# Side-chain substitutions in a nanobody against a winged helix-turn-helix regulator

The site on this target, a winged helix-turn-helix transcriptional regulator from Pseudomonadota, poses a problem of mixed chemistry. Helices bearing both small nonpolar and charged side chains lie beside a loop of prolines and phenylalanine. A binder must cover the nonpolar surface while leaving polar groups a partner or access to water.

Target sequence: MNLKEGSLDQTFIALADPTRRAILARLNEGEARVTEIAEPFPISLNSVSKHIRLLERAELVKRERVGREHVLSLNPNGLDEVAAWIEETKSFWLTRFAALDALLKKKKAEGT

Starting nanobody: EVQLVESGGGLVQAGGSLRLSCVASGIPIEDYLMAWYRQPPGNERDWVATIFQGKTKYADSVKGRFTVSRDNAKNTLYLQMNSLEPEDTATYYCWDFARNIWGQGTLVTVSS

The two are predicted to dock like this:
């Protein structure tokens, strides 16, 4: 899948909100109607709808019309770019810590 | 194993009070959307109250009479029900929105 310019930023922005993360977590357990998702939130339906649109723009969720209802589900590849970036960054950090640990062990052995 | 277990239901006279508890085990409830629903006899399950990120919301029928809260140290969700009416008679369920886990319910009967 070709990622649009700024796609990584759109995904991080979409994830940087507890309401949007709660919606994503719920959809891990299966698809749901938009009305079922919106009902329990302590914000207006209009506000929940804005959160859903942000998730759709970030390609994290997809919407299907079934009769008069809208059903949301996860986009299965929506986190791939963010996950890859995080893994690459963490690998760099771990390499740096491993080099420091080796240096500290070398200094301990020489100080004998 | 993840479980939600409600307790505190019973028979109460109109105008009385009850406090329901929902103990969560196997998962923390802190920062998650937790909600109370109720199912009146012969009717569908209706949303009652939500707590999420320090915010609360109530169905119009219970606003001013019911209070949802939680104790994160005890991993327990509460519903304080005051000024109970016969129309509040129902089985009350707690719900973890993100994990889509329901408790077994606790029956509340309000006599006139």

Residues are numbered sequentially along each chain, not by an antibody scheme. All structures and outcomes are computed, with each effect inferred by comparing predicted interfaces, and none is measured.

At the outset, binder Leu33 in the first complementarity-determining region (CDR1) rests on target Pro40 and Phe41. CDR2 reaches from target Pro18 to Pro42, and CDR3 lies against target Ala22, Arg26 and their neighbours. In the binder's framework, Tyr37 hydrogen-bonds to target Glu39. Each trial alters the baseline, the best design so far.

Trial 1. The Phe52Trp + Lys55Gln + Arg99Lys variant is predicted to associate more readily than the starting design. In CDR2, Trp52 keeps the old ring's contacts with target Pro18, Thr19, Phe41 and Pro42, though not Ala22, and Gln55 still rests on Pro42. CDR3 position 99 only grazes target Glu29, before and after. Binder Lys57 gains a hydrogen bond to the target Glu39 backbone, while binder Ala98 loses its backbone bond to target Arg26. The broader indole may cover the prolines better, but no substitution can be credited alone. All three enter the baseline.

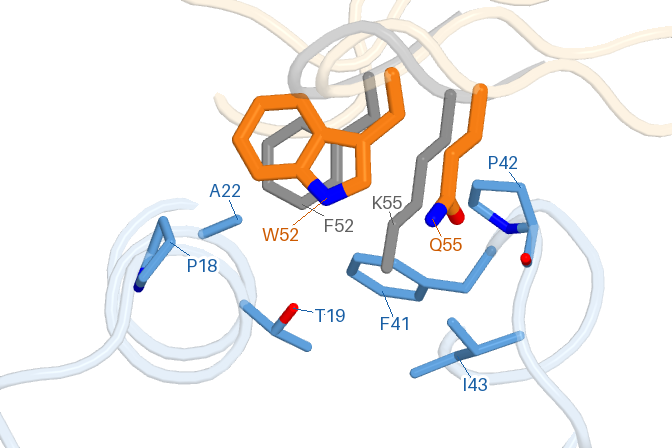
Phe52Trp + Lys55Gln near target Pro18, Phe41 and Pro42, with old side chains gray, new ones orange and target residues blue. These views use one predicted model apiece and draw its polar contacts as dashes; only those that persist from model to model count as bonds in the text.

Trial 2. Carrying Phe97Tyr, the binder is predicted to bind worse than the baseline. This CDR3 ring still lies against target Ala22, Arg26, Ile37, Pro40 and Phe41, and it adds a hydrogen bond to the Ile37 backbone. That bond may not repay the cost of stripping water from a hydroxyl in a largely nonpolar pocket. Phe97 stays.

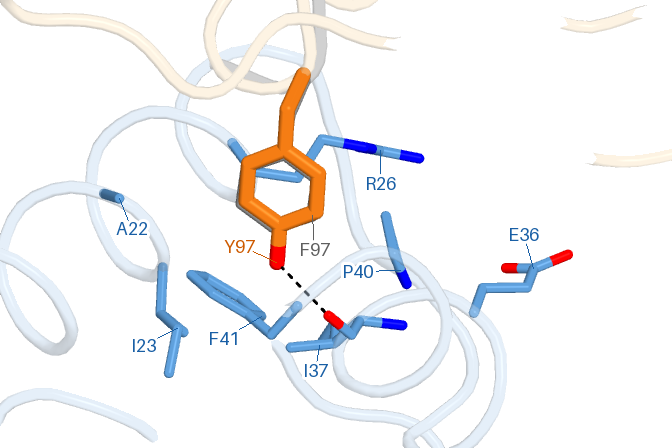
Phe97Tyr among target Ala22, Arg26, Ile37, Pro40 and Phe41.

Trial 3. Predicted affinity following Gln55Tyr turns out lower. Either side chain at this CDR2 position touches target Pro42, and binder Ala98 even regains its backbone bond to target Arg26. The contacts do not explain the loss, and Gln55 is retained.

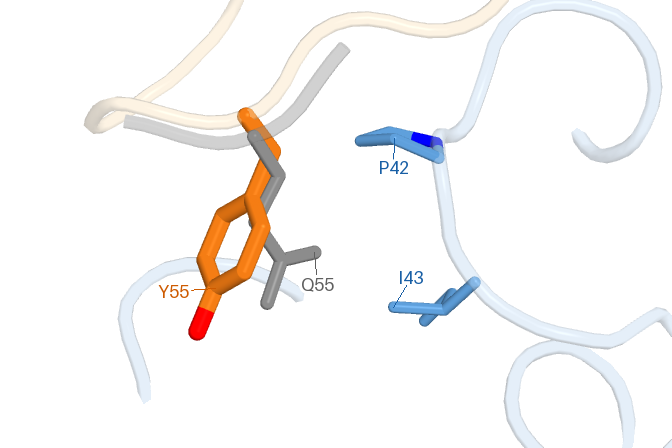
Gln55Tyr beside target Pro42 and Ile43.

Trial 4. The Leu33Gln variant is predicted to associate far less readily than the baseline. Leucine in CDR1 lies against target Pro40 and Phe41, whereas glutamine yields no reliable model of the complex. The two are similar in size, which suggests that this surface needs hydrocarbon and offers little to a polar amide. Leu33 stays.

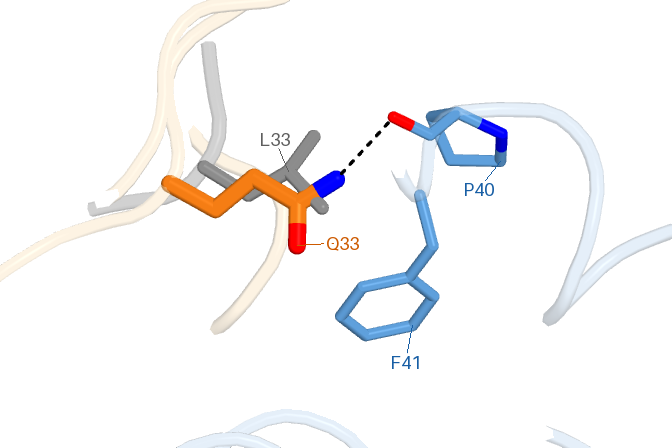
Leu33Gln beside target Pro40 and Phe41.

Trial 5. With Thr50Ala + Trp52Arg + Phe97Tyr, the binder is expected to bind far worse, and it cannot be placed with confidence. Alanine lacks the hydroxyl with which CDR2 Thr50 bonds to the target Pro40 backbone, and arginine brings charge to the nonpolar patch under Trp52. Tyr97 alone costs less, so the CDR2 changes probably add to the damage. None is kept.

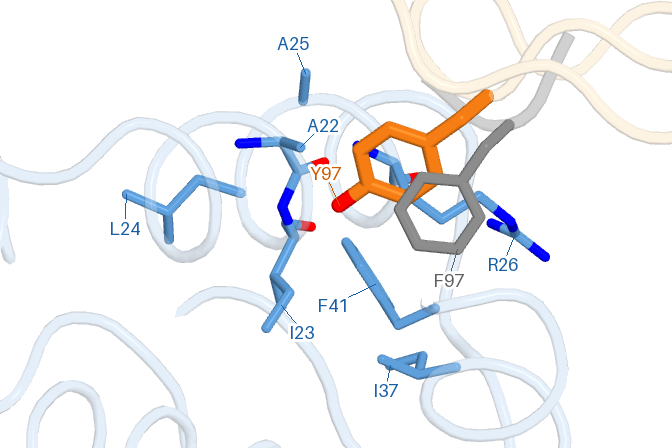
Phe97Tyr near target Ala22, Arg26, Ile37 and Phe41, with the variant laid onto the earlier design's pose.

Trial 6. Computed affinity after Thr50Lys + Lys57Arg + Phe97His is far lower, and no dependable binding geometry emerges. A long, charged chain replaces the threonine against target Pro40, and a more polar ring replaces Phe97. Arginine keeps the charge of CDR2 Lys57 but may not reproduce its bonds to the backbone of target Glu39 and Phe41. These effects cannot be separated, and the baseline stands.

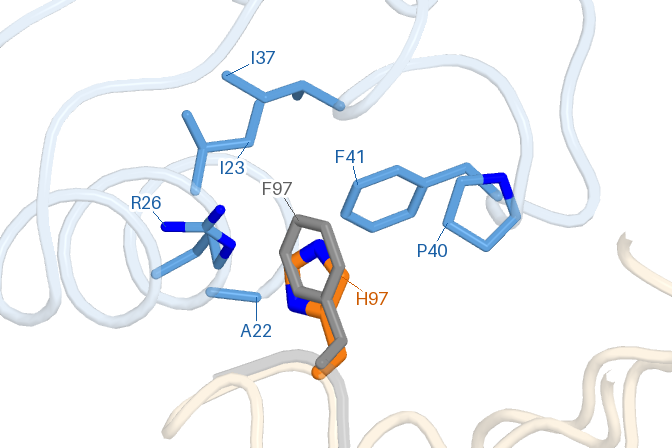
Phe97His near target Ala22, Arg26, Ile37 and Phe41, with the variant superposed on the earlier design's pose.

Trial 7. The Gln53Leu + Phe97Tyr + Asn100Leu variant is modelled as associating far less readily. The binder shifts, and CDR2 position 53 leaves target Pro18. In CDR3, Tyr97 retains only target Ala22, while position 100 trades target Arg26 and Glu29 for Ala25. Binder Leu33 loses target Pro40, and binder Tyr37 loses its bond to target Glu39. Tyr97 alone stays seated, so one or both leucines probably contribute, perhaps because leucine at 100 suits charged neighbours poorly. The variant is set aside.

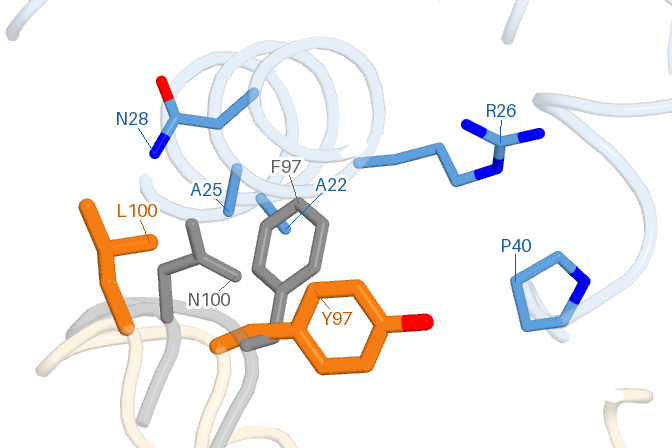
Phe97Tyr + Asn100Leu near target Ala22, Ala25 and Arg26, with the old binder laid onto the new pose.

Trial 8. Carrying Leu33Glu + Trp52Ser + Thr56Val, the binder is predicted to bind far worse, and its placement is uncertain. Glutamate puts charge where leucine covers target Pro40 and Phe41, and serine removes the ring spanning target Pro18 and Pro42. Either seems a likelier cause than the change at CDR2 Thr56, which only brushes target Pro42. None is adopted.

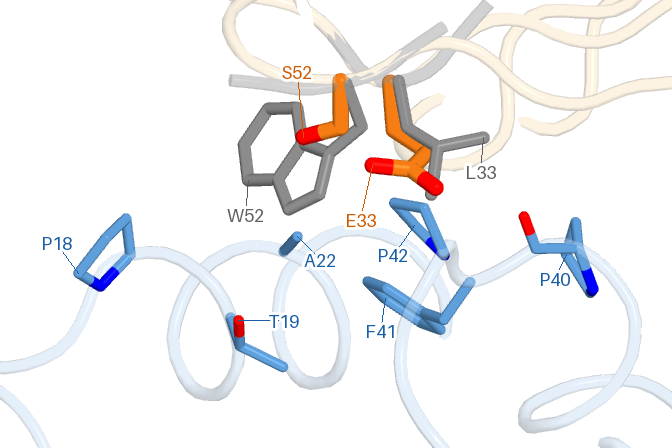
Leu33Glu + Trp52Ser near target Pro18, Pro40, Phe41 and Pro42, with the variant laid onto the earlier design's pose.

Trial 9. Predicted affinity following Ala98Gln turns out far higher. Alanine at this CDR3 position scarcely reaches target Ala25, Arg26 and Glu29, whereas glutamine lies against target Ala22 and Ala25. Small alanines leave room on a helix face, and the longer side chain plausibly fills it while its amide stays hydrated. Gln98 joins the baseline, in which binder Phe97 now also touches target Ile23 and binder Trp52 reaches target Ala22.

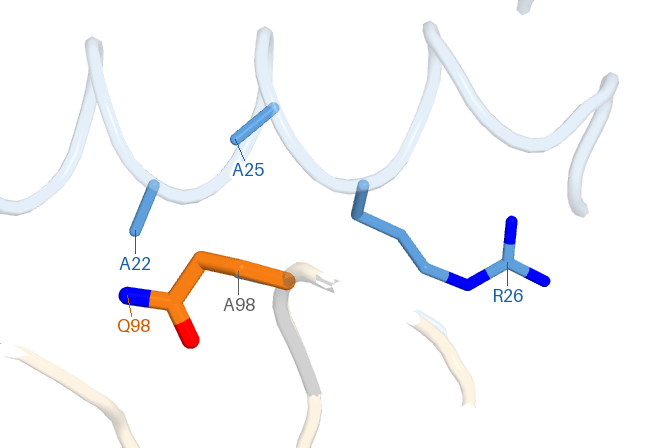
Ala98Gln beside target Ala22, Ala25 and Arg26.

Trial 10. The Leu33Tyr + Lys57Arg + Phe97Asn variant is predicted to associate far less readily than the new baseline, with no trustworthy pose. Tyrosine may crowd target Pro40 and Phe41, and the small, polar asparagine is unlikely to fill the Phe97 pocket. Arg57 again accompanies other drastic changes, so its own effect remains unknown. The baseline is unchanged.

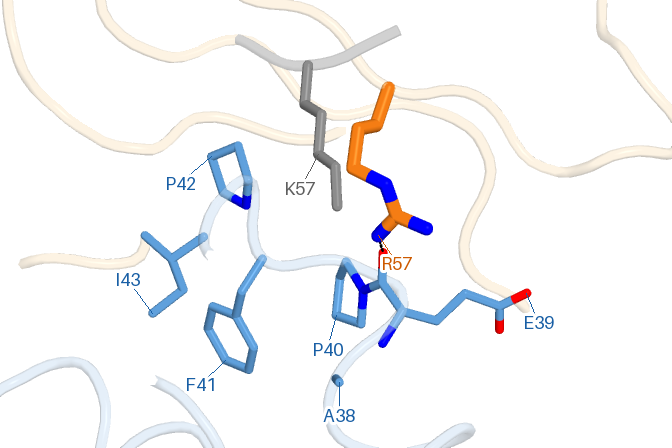
Lys57Arg near target Glu39, Phe41 and Pro42.

Trial 11. With Lys99Asn, the binder is expected to bind far worse. Lysine only grazes target Glu29, and asparagine makes no lasting contact, yet the whole binder moves. Binder Leu33, Tyr37 and Trp52 lose target Pro40, Glu39 and Pro18, respectively, while CDR3 gains contacts with target Ala25. The faint original contact does not account for this. Since the starting arginine also supports the original pose, a long, positive side chain may attract target Glu29 or help shape CDR3. Lys99 stays.

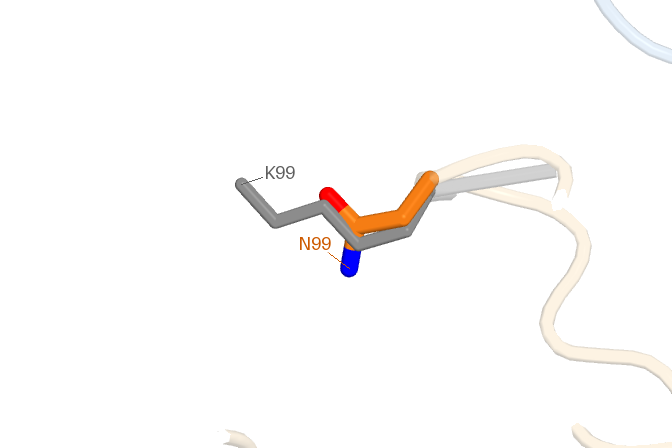
Lys99Asn, with the old binder laid onto the new pose and no target residue close enough to be drawn.

Trial 12. Computed affinity after Leu33Met + Trp52Phe + Lys99Arg is far lower. In a displaced pose, Met33 keeps target Phe41 but loses Pro40, Phe52 keeps target Pro18 and Pro42 but loses Ala22 and Phe41, and Arg99 has no stable partner. The bond from binder Tyr37 to target Glu39 also disappears. Phe52 and Arg99 are both accommodated in the starting design, so suspicion falls on the flexible methionine, although it is not tested alone. None is kept.

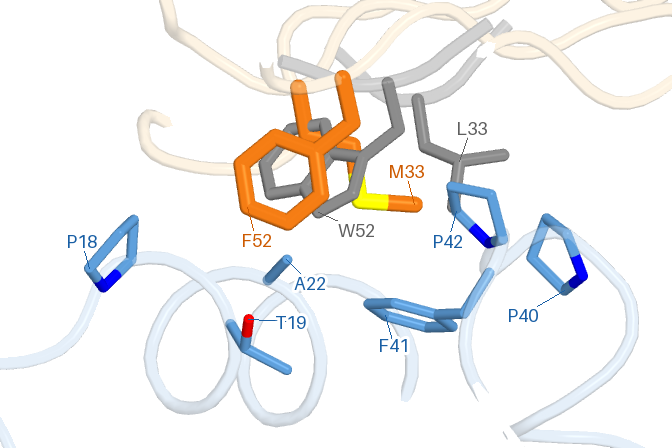
Trp52Phe + Leu33Met near target Pro18, Ala22, Pro40, Phe41 and Pro42.

Trial 13. The Phe97Met variant is modelled as associating far less readily. Methionine holds on to target Pro40 and Phe41 but gives up Ala22, Ile23, Arg26 and Ile37. Binder Leu33 and Tyr37 also lose target Pro40 and Glu39. Nonpolar character alone appears insufficient, and a flat, rigid ring may be needed to bridge helix and loop. Phe97 is retained.

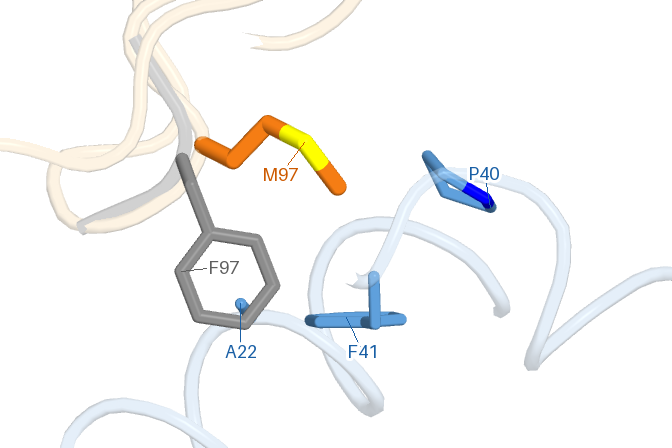
Phe97Met near target Ala22, Pro40 and Phe41, with the old binder laid onto the new pose.

Trial 14. Carrying Thr50Ile + Thr56Ser + Lys57Glu, all in CDR2, the binder is predicted to bind far worse and finds no convincing pose. Isoleucine cannot make threonine's bond to the target Pro40 backbone. Glutamate cannot donate lysine's bond to the target Phe41 backbone, and it may repel target Glu39. The change at the marginal Thr56 probably matters least. The baseline stands.

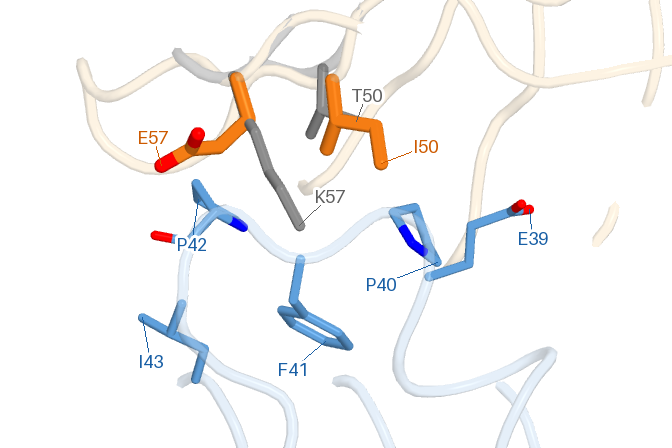
Lys57Glu + Thr50Ile near target Glu39, Pro40, Phe41 and Pro42, with the variant laid onto the earlier design's pose.

Trial 15. Predicted affinity following Thr50Ile + Phe97Leu + Lys99Arg turns out far lower, and the complex cannot be modelled reliably. The hydroxyl facing target Pro40 and the ring in the pocket are removed together, while the charge near target Glu29 is preserved. Either loss could be responsible, and the variant is discarded.

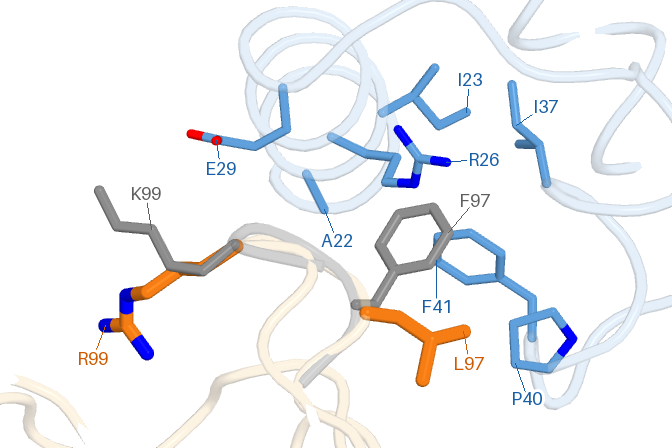
Phe97Leu + Lys99Arg near target Arg26, Glu29, Ile37 and Phe41, with the variant superposed on the earlier design's pose.

Trial 16. The Phe97Gly variant is predicted to associate far less readily. With no side chain to occupy the pocket, position 97 merely skims target Arg21, Ala22 and Ala25. Binder Lys57 and Asn100 form new bonds to the backbone of target Ala38 and Ala25, but binder Leu33, Tyr37 and Trp52 lose target Pro40, Glu39 and Ala22. The ring thus seems to hold its neighbours in register, and it stays.

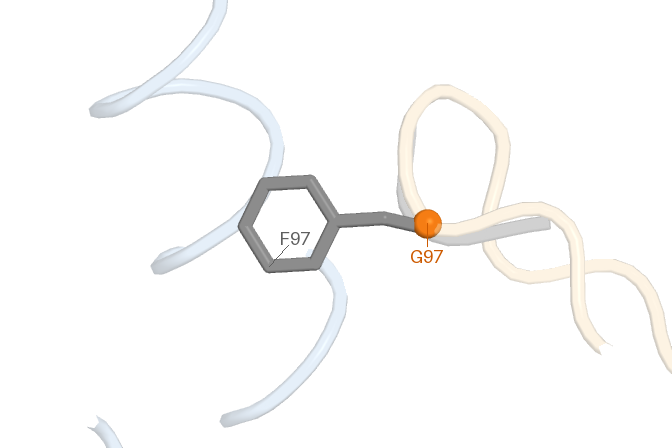
Phe97Gly, with the old binder laid onto the new pose and no target residue near enough to be shown.

The best design overall is that of trial 9, carrying Phe52Trp + Lys55Gln + Ala98Gln + Arg99Lys. Its interface is modelled with confidence, and it is predicted to bind far better than the starting nanobody.

Final sequence: EVQLVESGGGLVQAGGSLRLSCVASGIPIEDYLMAWYRQPPGNERDWVATIWQGQTKYADSVKGRFTVSRDNAKNTLYLQMNSLEPEDTATYYCWDFQKNIWGQGTLVTVSS

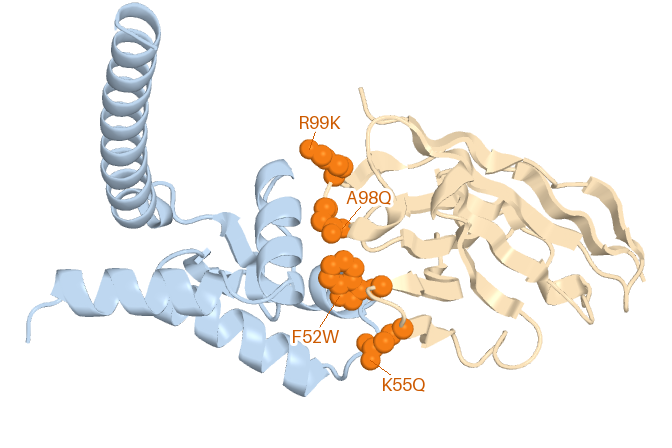
The whole final complex, with the target pale blue, the binder pale orange and side chains that differ from the start as orange spheres.

The predictions favor a binder that grips the target's Pro40–Phe41–Pro42 loop together with the neighbouring helix. The best-supported choices are phenylalanine at binder position 97, in the pocket between them, leucine at 33 against target Pro40 and Phe41, and glutamine at 98 over target Ala22 and Ala25. A long, positive side chain is preferred at 99 despite its slight contact, and glutamine is preferred to tyrosine at 55.

Less direct evidence supports an aromatic ring at binder position 52, spanning target Pro18 and Pro42, and hydrogen-bond donors at 50 and 57 for the loop's backbone. Binder Tyr37 is never substituted, but its bond to target Glu39 is lost in several poorly rated variants. The predictions argue against polar groups at 33, against adding a hydroxyl to the ring at 97 or removing that ring, and against assuming that an extra hydrogen bond improves a design.